Shaping a minibinder against a TraR/DksA family transcriptional regulator

A phenylalanine sits on a loop of this target, a TraR/DksA family transcriptional regulator, beside helices that bring more aromatic rings and several arginines to the site. What should a binder offer such a surface? All structures and outcomes here are a model's predictions, untested by experiment.

The target sequence is: MSEENLRQRLAYFQQRLEEAKRRHSAKEPHPRTFDSGYTTETFKTWGESISLINERLATINEQLKAEVRKSNPTREDL

The starting minibinder, 83 residues long, is: SAKILVKKIDKFISFLENFLASPEAKTMSPDPKQYLKNEIINGKKVKNEVKNTDLSPKKLKEYMSKLKGSKDVVADLTGIPPD

Co-folded model of the target and the binder:
Amino acid sequence: MSEENLRQRLAYFQQRLEEAKRRHSAKEPHPRTFDSGYTTETFKTWGESISLINERLATINEQLKAEVRKSNPTREDL
Amino acid sequence: SAKILVKKIDKFISFLENFLASPEAKTMSPDPKQYLKNEIINGKKVKNEVKNTDLSPKKLKEYMSKLKGSKDVVADLTGIPPD
């Protein structure tokens, strides 16, 4: 994964987080999807969305750190 | 337009099929993995309806909105925003 692609994903989920927090605070219903009969309704709450997005942000940040290290290795990292 | 929506649904279904075939899907919990499979099934049903039925503008707008919601949930579950 390139550094540019990771930064684009980071920006996407940062924006998703801010929107999810706003909509959760406003008590807006979670968006509808193609699957209307899904039994695990926990995926379709703003609380769960915020939790998942935070996990995605943490993972992307770690991947970004690793990708930057590849671009600027030290002798010991080679 | 209906043509544009069909193309967008196809891209979304292809994304899901490719992700489910990837190594990353092997570590996914059963419930979110089943949700992705359900999105493929229901996405195909919606695509066929859009292709084979003369849908009202209201119904097309509804399906565009559901596609957006589906993409958002899938992005949260996979960590990869669908195109």
């Amino acid at each position: 994964m390139s550094e540019e692609n990771l930064r684009q994903r980071l920006a996407y989920f940062q924006q998703r987080l801010e929107e999810a927090k706003r909509r959760h605070s406003a008590k807006e219903p979670h968006p509808r999807t193609f699957d209307s009969g899904y039994t695990t309704e926990t995926f379709k709450t703003w609380g769960e969305s915020i939790s998942l997005i935070n996990e995605r942000l943490a993972t992307i940040n770690e991947q970004l750190k690793a990708e930057v290290r590849k671009s600027n290795p030290t002798r010991e990292d080679l | 337009s209906a043509k544009i929506l069909v193309k967008k649904i196809d891209k979304f279904i292809s994304f899901l099929e490719n992700f489910l075939a990837s190594p990353e899907a092997k570590t996914m919990s059963p419930d979110p993995k089943q949700y992705l499979k359900n999105e493929i099934i229901n996405g195909k049903k919606v695509k066929n309806e859009v292709k084979n039925t003369d849908l009202s503008p209201k119904k097309l707008k509804e399906y565009m909105s559901k596609l957006k919601g589906s993409k958002d949930v899938v992005a949260d579950l996979t960590g990869i925003p669908p195109d």

At the outset, side chains from the binder's first, third and fourth helices surround that phenylalanine, Phe34, while the fourth helix and the loop after it lie along the target's helices. Each variant is made from the best design so far, the incumbent, and compared with it.

What happens if the fourth helix takes two aromatic substitutions, lysine 66 to tryptophan and alanine 75 to tyrosine? Lys66 lies against target Arg32, Thr33 and Phe34, and Ala75 against target Tyr12 and Phe13. The variant ranks far worse, and no reliable placement on the target emerges. Either ring may be too bulky, but their effects cannot be separated.

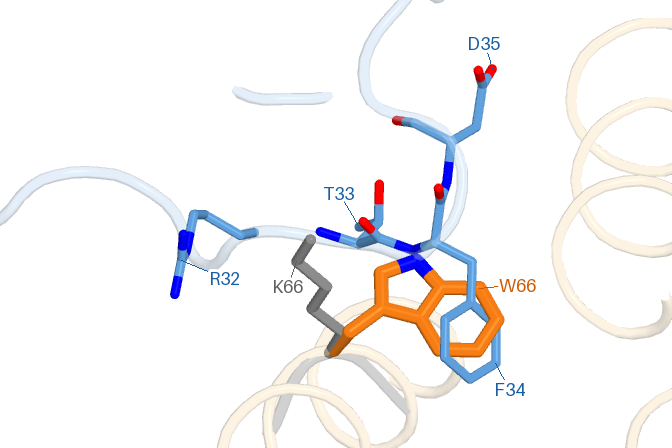
Lysine 66 (gray) to tryptophan (orange), overlaid on the earlier pose, with target Arg32, Thr33, Phe34 and Asp35 in blue. Only one of the repeated predictions is pictured each time, with dashes for its possible hydrogen bonds; a bond that most other predictions lack is treated as absent in the text.

How about glycine 69 to asparagine, in the same helix? Gly69 only grazes target Pro31, Arg32 and Thr33. This variant ranks better and becomes the incumbent. Asn69 rests on Pro31 and hydrogen bonds to the backbone of Arg32. Loops often leave backbone groups exposed, which probably suits a small amide.

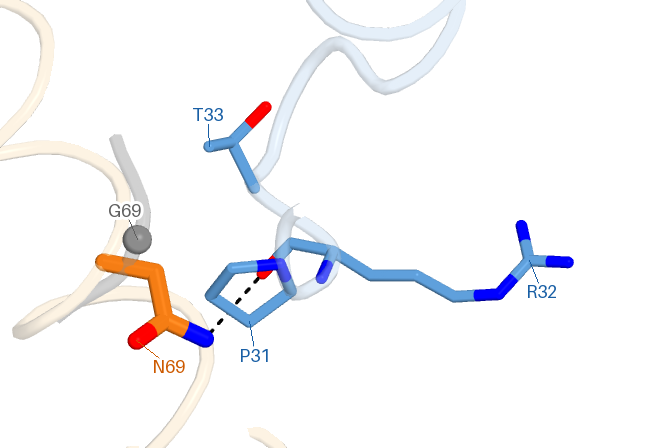
Glycine 69 to asparagine, beside target Pro31, Arg32 and Thr33.

What follows from changing asparagine 42 to glutamate and glycine 43 to phenylalanine in the third helix? Asn42 leans on target Phe34, which Gly43 just brushes. The pair ranks far worse. Both new residues touch Phe34, and the new ring also reaches target Thr33, but binder Ile9 and Phe12 lose their hold on Phe34. The added bulk may disrupt the pocket around it, though the new charge could also be responsible.

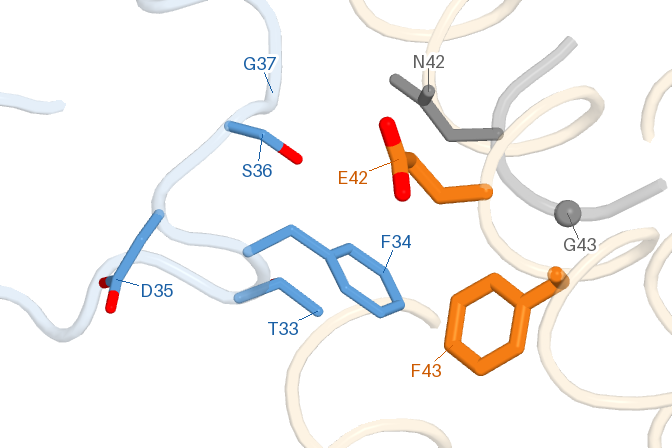
Asparagine 42 to glutamate and glycine 43 to phenylalanine, along target Thr33 through Gly37.

Where does proline 81 to aspartate lead? From the binder's terminal loop, Pro81 sits against target Arg9, Tyr12 and Phe13. The result ranks far worse. Asp81 retains only Tyr12, and binder Asp72 loses its hydrogen bond to that tyrosine. Proline's rigid, nonpolar ring likely fits these aromatics better than a carboxylate does.

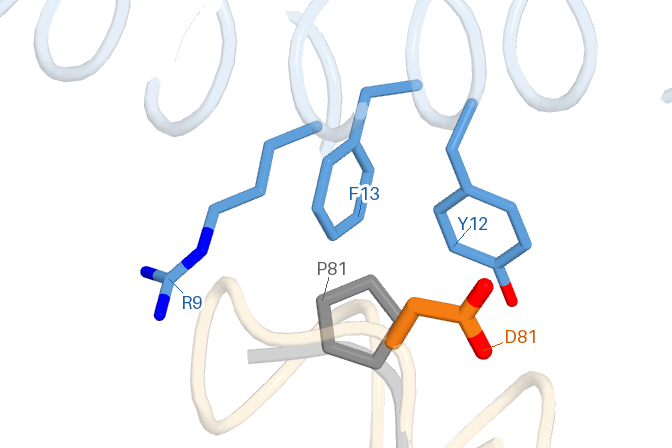
Proline 81 to aspartate, with target Arg9, Tyr12 and Phe13.

What would you expect of aspartate 31 to serine with lysine 66 to proline? Asp31, in the third helix, skims target Tyr38, while Lys66 spans target Arg32 through Phe34. The ranking is about the same, so the incumbent stays. Ser31 remains peripheral, and Pro66 keeps Thr33 and Phe34 but leaves Arg32. Proline usually strains a helix, a cost perhaps offset here by removing a positive charge near an arginine.

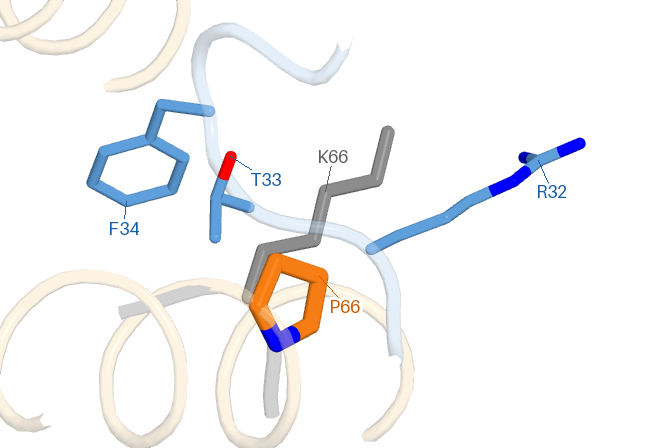
Lysine 66 to proline, facing target Arg32, Thr33 and Phe34.

How does the design respond to aspartate 72 to leucine plus glycine 79 to aspartate? Asp72, in the fourth helix, hydrogen bonds to target Tyr12 and forms a salt bridge with Arg16. Gly79, in the terminal loop, lightly meets target Arg9, Phe13 and Arg56. The variant ranks far worse, with its position on the target uncertain. Leucine cannot make either polar link, but losing the glycine may matter too.

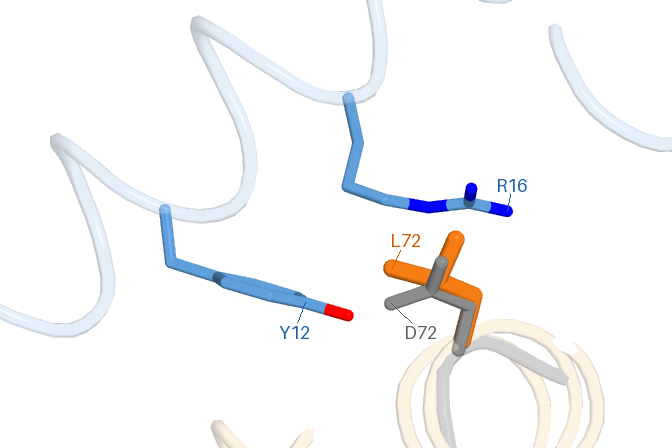
Aspartate 72 to leucine, overlaid on the earlier pose near target Tyr12 and Arg16.

What of tyrosine 35 to tryptophan together with leucine 77 to aspartate? Tyr35, in the third helix, hydrogen bonds to target Thr33 and touches Asp35 and Tyr38. Leu77, in the fourth, covers target Phe43 and has a backbone hydrogen bond to Arg56. This combination ranks worse. Trp35 touches Thr33 and Tyr38 without the hydrogen bond, while Asp77 keeps the Arg56 link but trades Phe43 for a salt bridge with target Lys44. The new ion pair apparently does not repay the losses.

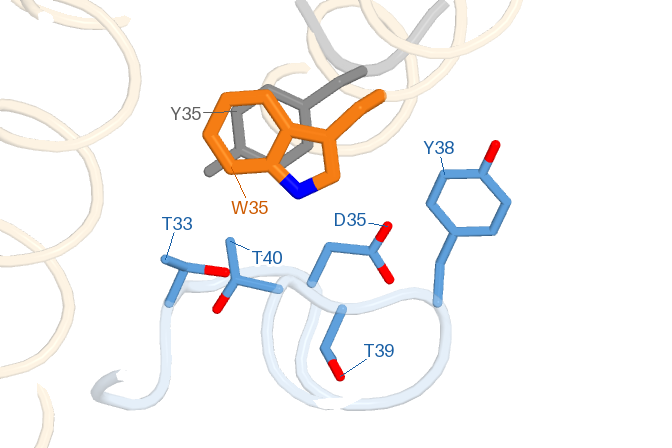
Tyrosine 35 to tryptophan, near target Thr33, Asp35 and Tyr38.

How do proline 32 to arginine and lysine 66 to isoleucine fare? Pro32, in the third helix, hardly reaches target Tyr38, and Lys66 still lies along target Arg32 through Phe34. Together they rank worse. Ile66 preserves those loop contacts, and binder Glu62 gains a salt bridge with target Arg32. However, the binder's new arginine lands near target Arg56, making repulsion a plausible cause.

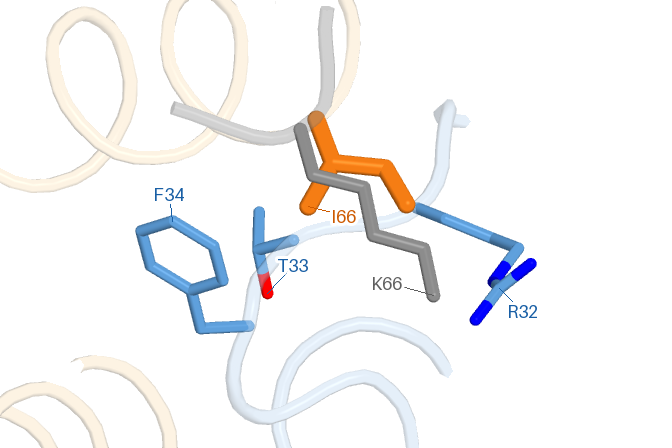
Lysine 66 to isoleucine, alongside target Arg32, Thr33 and Phe34.

And leucine 77 to arginine on its own? Leu77, recall, meets target Phe43 and links through the backbone to Arg56. The substitution ranks far worse. Arg77 keeps both interactions, so the contacts do not explain the drop. With aspartate also faring poorly here, albeit in a pair, this position may prefer an uncharged side chain.

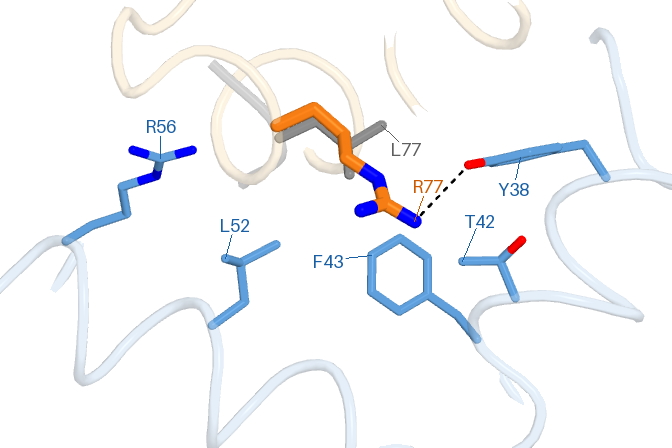
Leucine 77 to arginine, among target Phe43, Leu52 and Arg56.

What does aspartate 76 to lysine do next door? Asp76 forms a salt bridge with target Arg16, nestles against Leu52 and Ile53, and has a backbone hydrogen bond to Arg56. The design ranks far worse and yields no trustworthy arrangement of the complex. Reversing the charge probably turns attraction to Arg16 into repulsion.

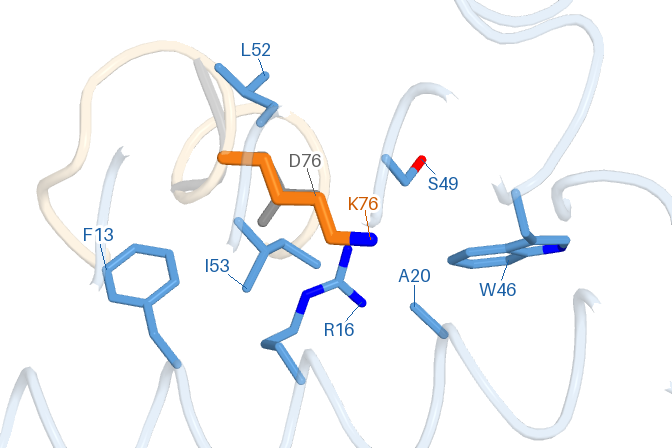
Aspartate 76 to lysine, overlaid on the earlier pose by target Arg16, Leu52 and Ile53.

What if glycine 79 to aspartate comes alone? Gly79 has only faint contact with target Arg9, Phe13 and Arg56. The variant ranks far worse. Asp79 forms salt bridges with both arginines, yet binder Ile80 loses Arg9 and binder Pro81 loses Phe13. Glycine may permit a backbone turn that seats those neighbors. The earlier pairing with leucine at 72 therefore cannot tell us what Asp72 is worth.

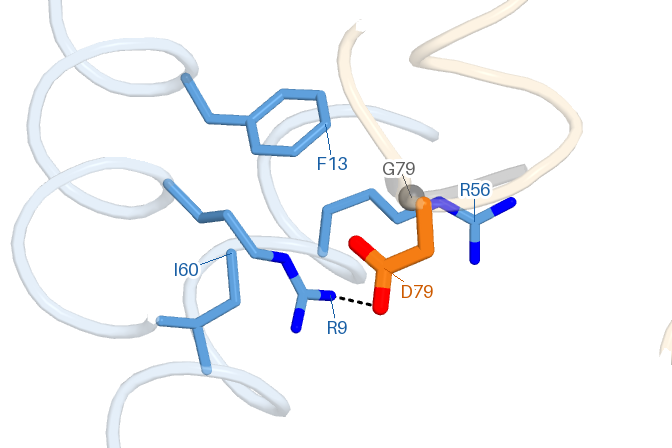
Glycine 79 to aspartate, with target Arg9, Phe13 and Arg56.

Where do lysine 66 to threonine and lysine 71 to isoleucine leave things? Lys66 runs along target Arg32 through Phe34, while Lys71, in the same helix, only brushes target Tyr12. This pair ranks worse. Thr66 gives up Arg32, and Ile71 stays marginal. Both side chains branch close to the backbone, which may cost helix stability, but neither is tested alone.

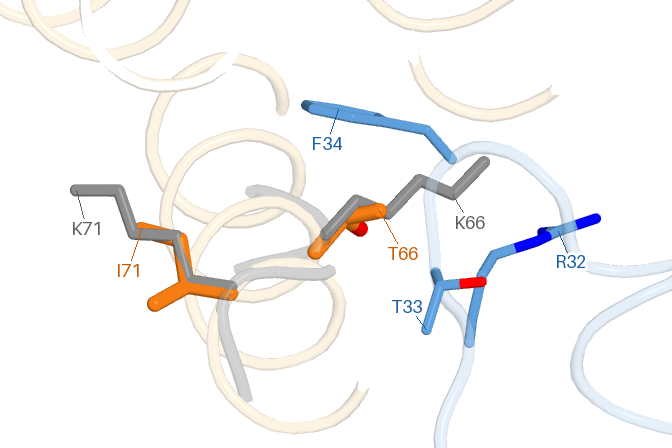
Lysine 66 to threonine and lysine 71 to isoleucine, with target Arg32, Thr33 and Phe34.

What comes of asparagine 18 to aspartate with valine 73 to tyrosine? Asn18, in the first helix, has no lasting contact with the target, and Val73, in the fourth, touches target Thr39. The variant ranks better, and both substitutions join Asn69 in the incumbent. Tyr73 reaches target His30, Lys44 and Glu48, hydrogen bonding to the glutamate, while binder Asp76 gains a hydrogen bond to target Ser49. The ring plausibly fills spare room, although Asp18, still off the interface, could contribute indirectly.

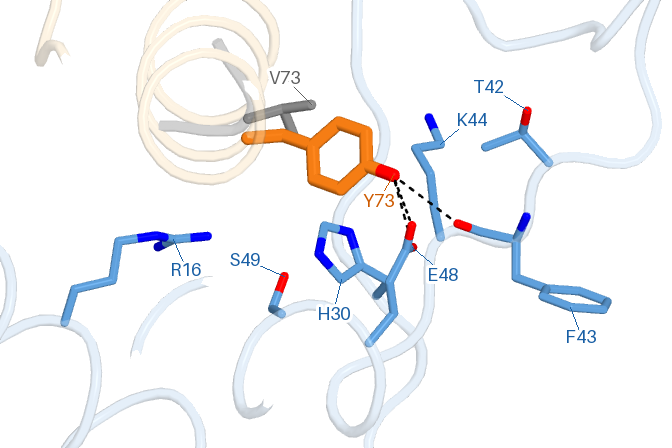
Valine 73 to tyrosine, amid target His30, Lys44, Glu48 and Ser49.

How about glutamate 39 to asparagine and asparagine 69 to tryptophan? Glu39, in the third helix, touches target Phe34 and hydrogen bonds to Thr33 and the Asp35 backbone. Asn69 lies along target Pro31 through Thr33, bonded to the Arg32 backbone. The result ranks far worse. Asn39 scarcely reaches the loop, Trp69 meets target Arg23 and Pro31, and the binder shifts, with its Asp72 losing contacts to target Tyr12 and Arg16. The original hydrogen bonds to the loop may help keep the binder aligned.

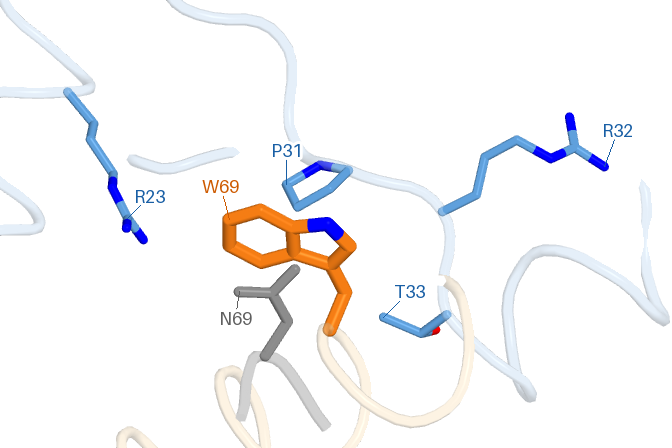
Asparagine 69 to tryptophan, near target Arg23, Pro31, Arg32 and Thr33.

What is the effect of threonine 78 to aspartate plus isoleucine 80 to aspartate? Thr78 ends the fourth helix just within reach of target Arg56, and Ile80 rests on target Arg9. The design ranks far worse, with no dependable pose to inspect. Nearby arginines might seem to invite acids, but lost nonpolar packing or crowded negative charges could outweigh that attraction.

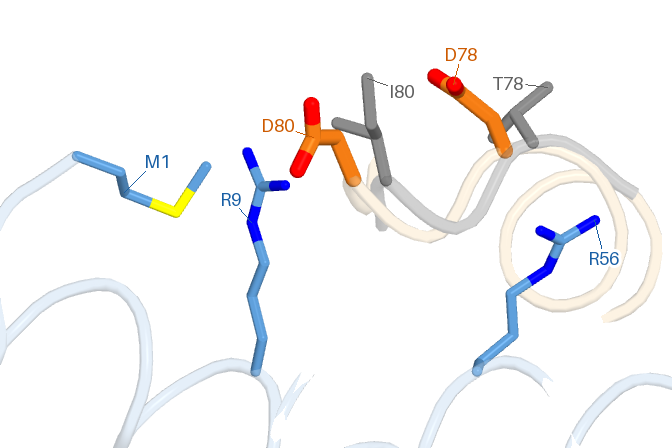
Threonine 78 to aspartate and isoleucine 80 to aspartate, overlaid on the earlier pose by target Arg9 and Arg56.

What do proline 32 to histidine and lysine 66 to leucine bring? Pro32 now has no consistent target contact, while Lys66 still meets target Arg32, Thr33 and Phe34. This variant ranks better, and both substitutions are kept. Leu66 holds the same contacts and His32 grazes target Thr42. Binder Gln34 gains target Tyr38, and binder Tyr35 moves its hydrogen bond from target Thr33 to Thr39. Leucine may help by supplying helix-friendly packing without positive charge, or replacing the proline may let the third helix settle differently.

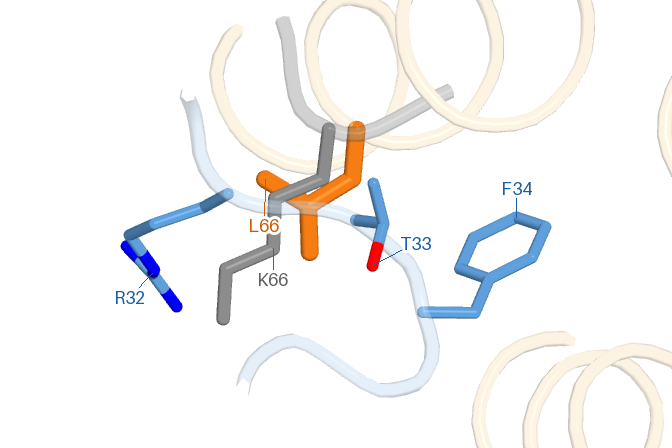
Lysine 66 to leucine, against target Arg32, Thr33 and Phe34.

That incumbent is the best design overall. Carrying Asp18, His32, Leu66, Asn69 and Tyr73, it ranks far better than the start, and its interface is confidently predicted.

Its sequence is: SAKILVKKIDKFISFLEDFLASPEAKTMSPDHKQYLKNEIINGKKVKNEVKNTDLSPKKLKEYMSLLKNSKDYVADLTGIPPD

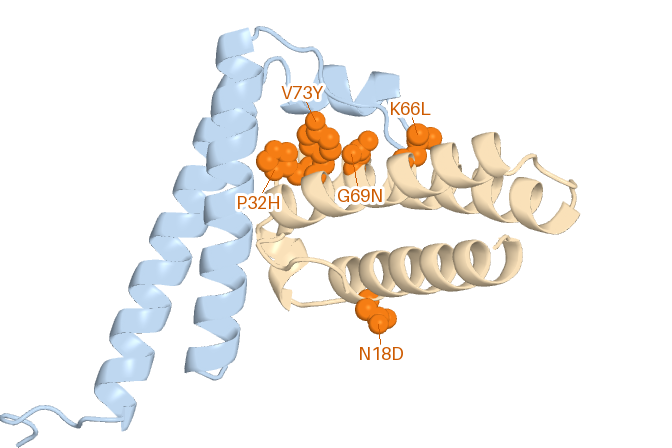
The final complex, with the target pale blue, the binder pale orange and side chains that differ from the start as orange spheres.

So what does this target want? The predictions favor a nonpolar pocket for its Phe34, built from binder Ile9, Phe12, Val46, Leu66 and Leu67. Around that pocket they favor polar partners for the target's loop: binder Asn38, Glu39 and Asn42 for Asp35, Asn69 and Ser70 for the backbone, and Glu62 for Arg32. Binder Tyr35 and Tyr73 cover target Thr39 and Phe43 in the final model, where Tyr73 also reaches Trp46 and hydrogen bonds to His30.

Along the target's helices, the favored design sets acidic Asp72 and Asp76 against Arg16, with the clearer evidence for Asp76. It keeps nonpolar Leu77 on target Phe43, small Ala75 and rigid Pro81 on target Tyr12 and Phe13, and Gly79 ahead of Ile80, which rests on target Arg9.

The predictions argue against positive charge at binder positions 76 and 77 and against aspartate at 79 and 81. Less certainly, since the substitutions come in pairs, they discourage acids at 78 and 80 and large rings at 43, 66, 69 and 75. Even on this arginine-rich surface, a new salt bridge appears to be a poor trade for existing packing.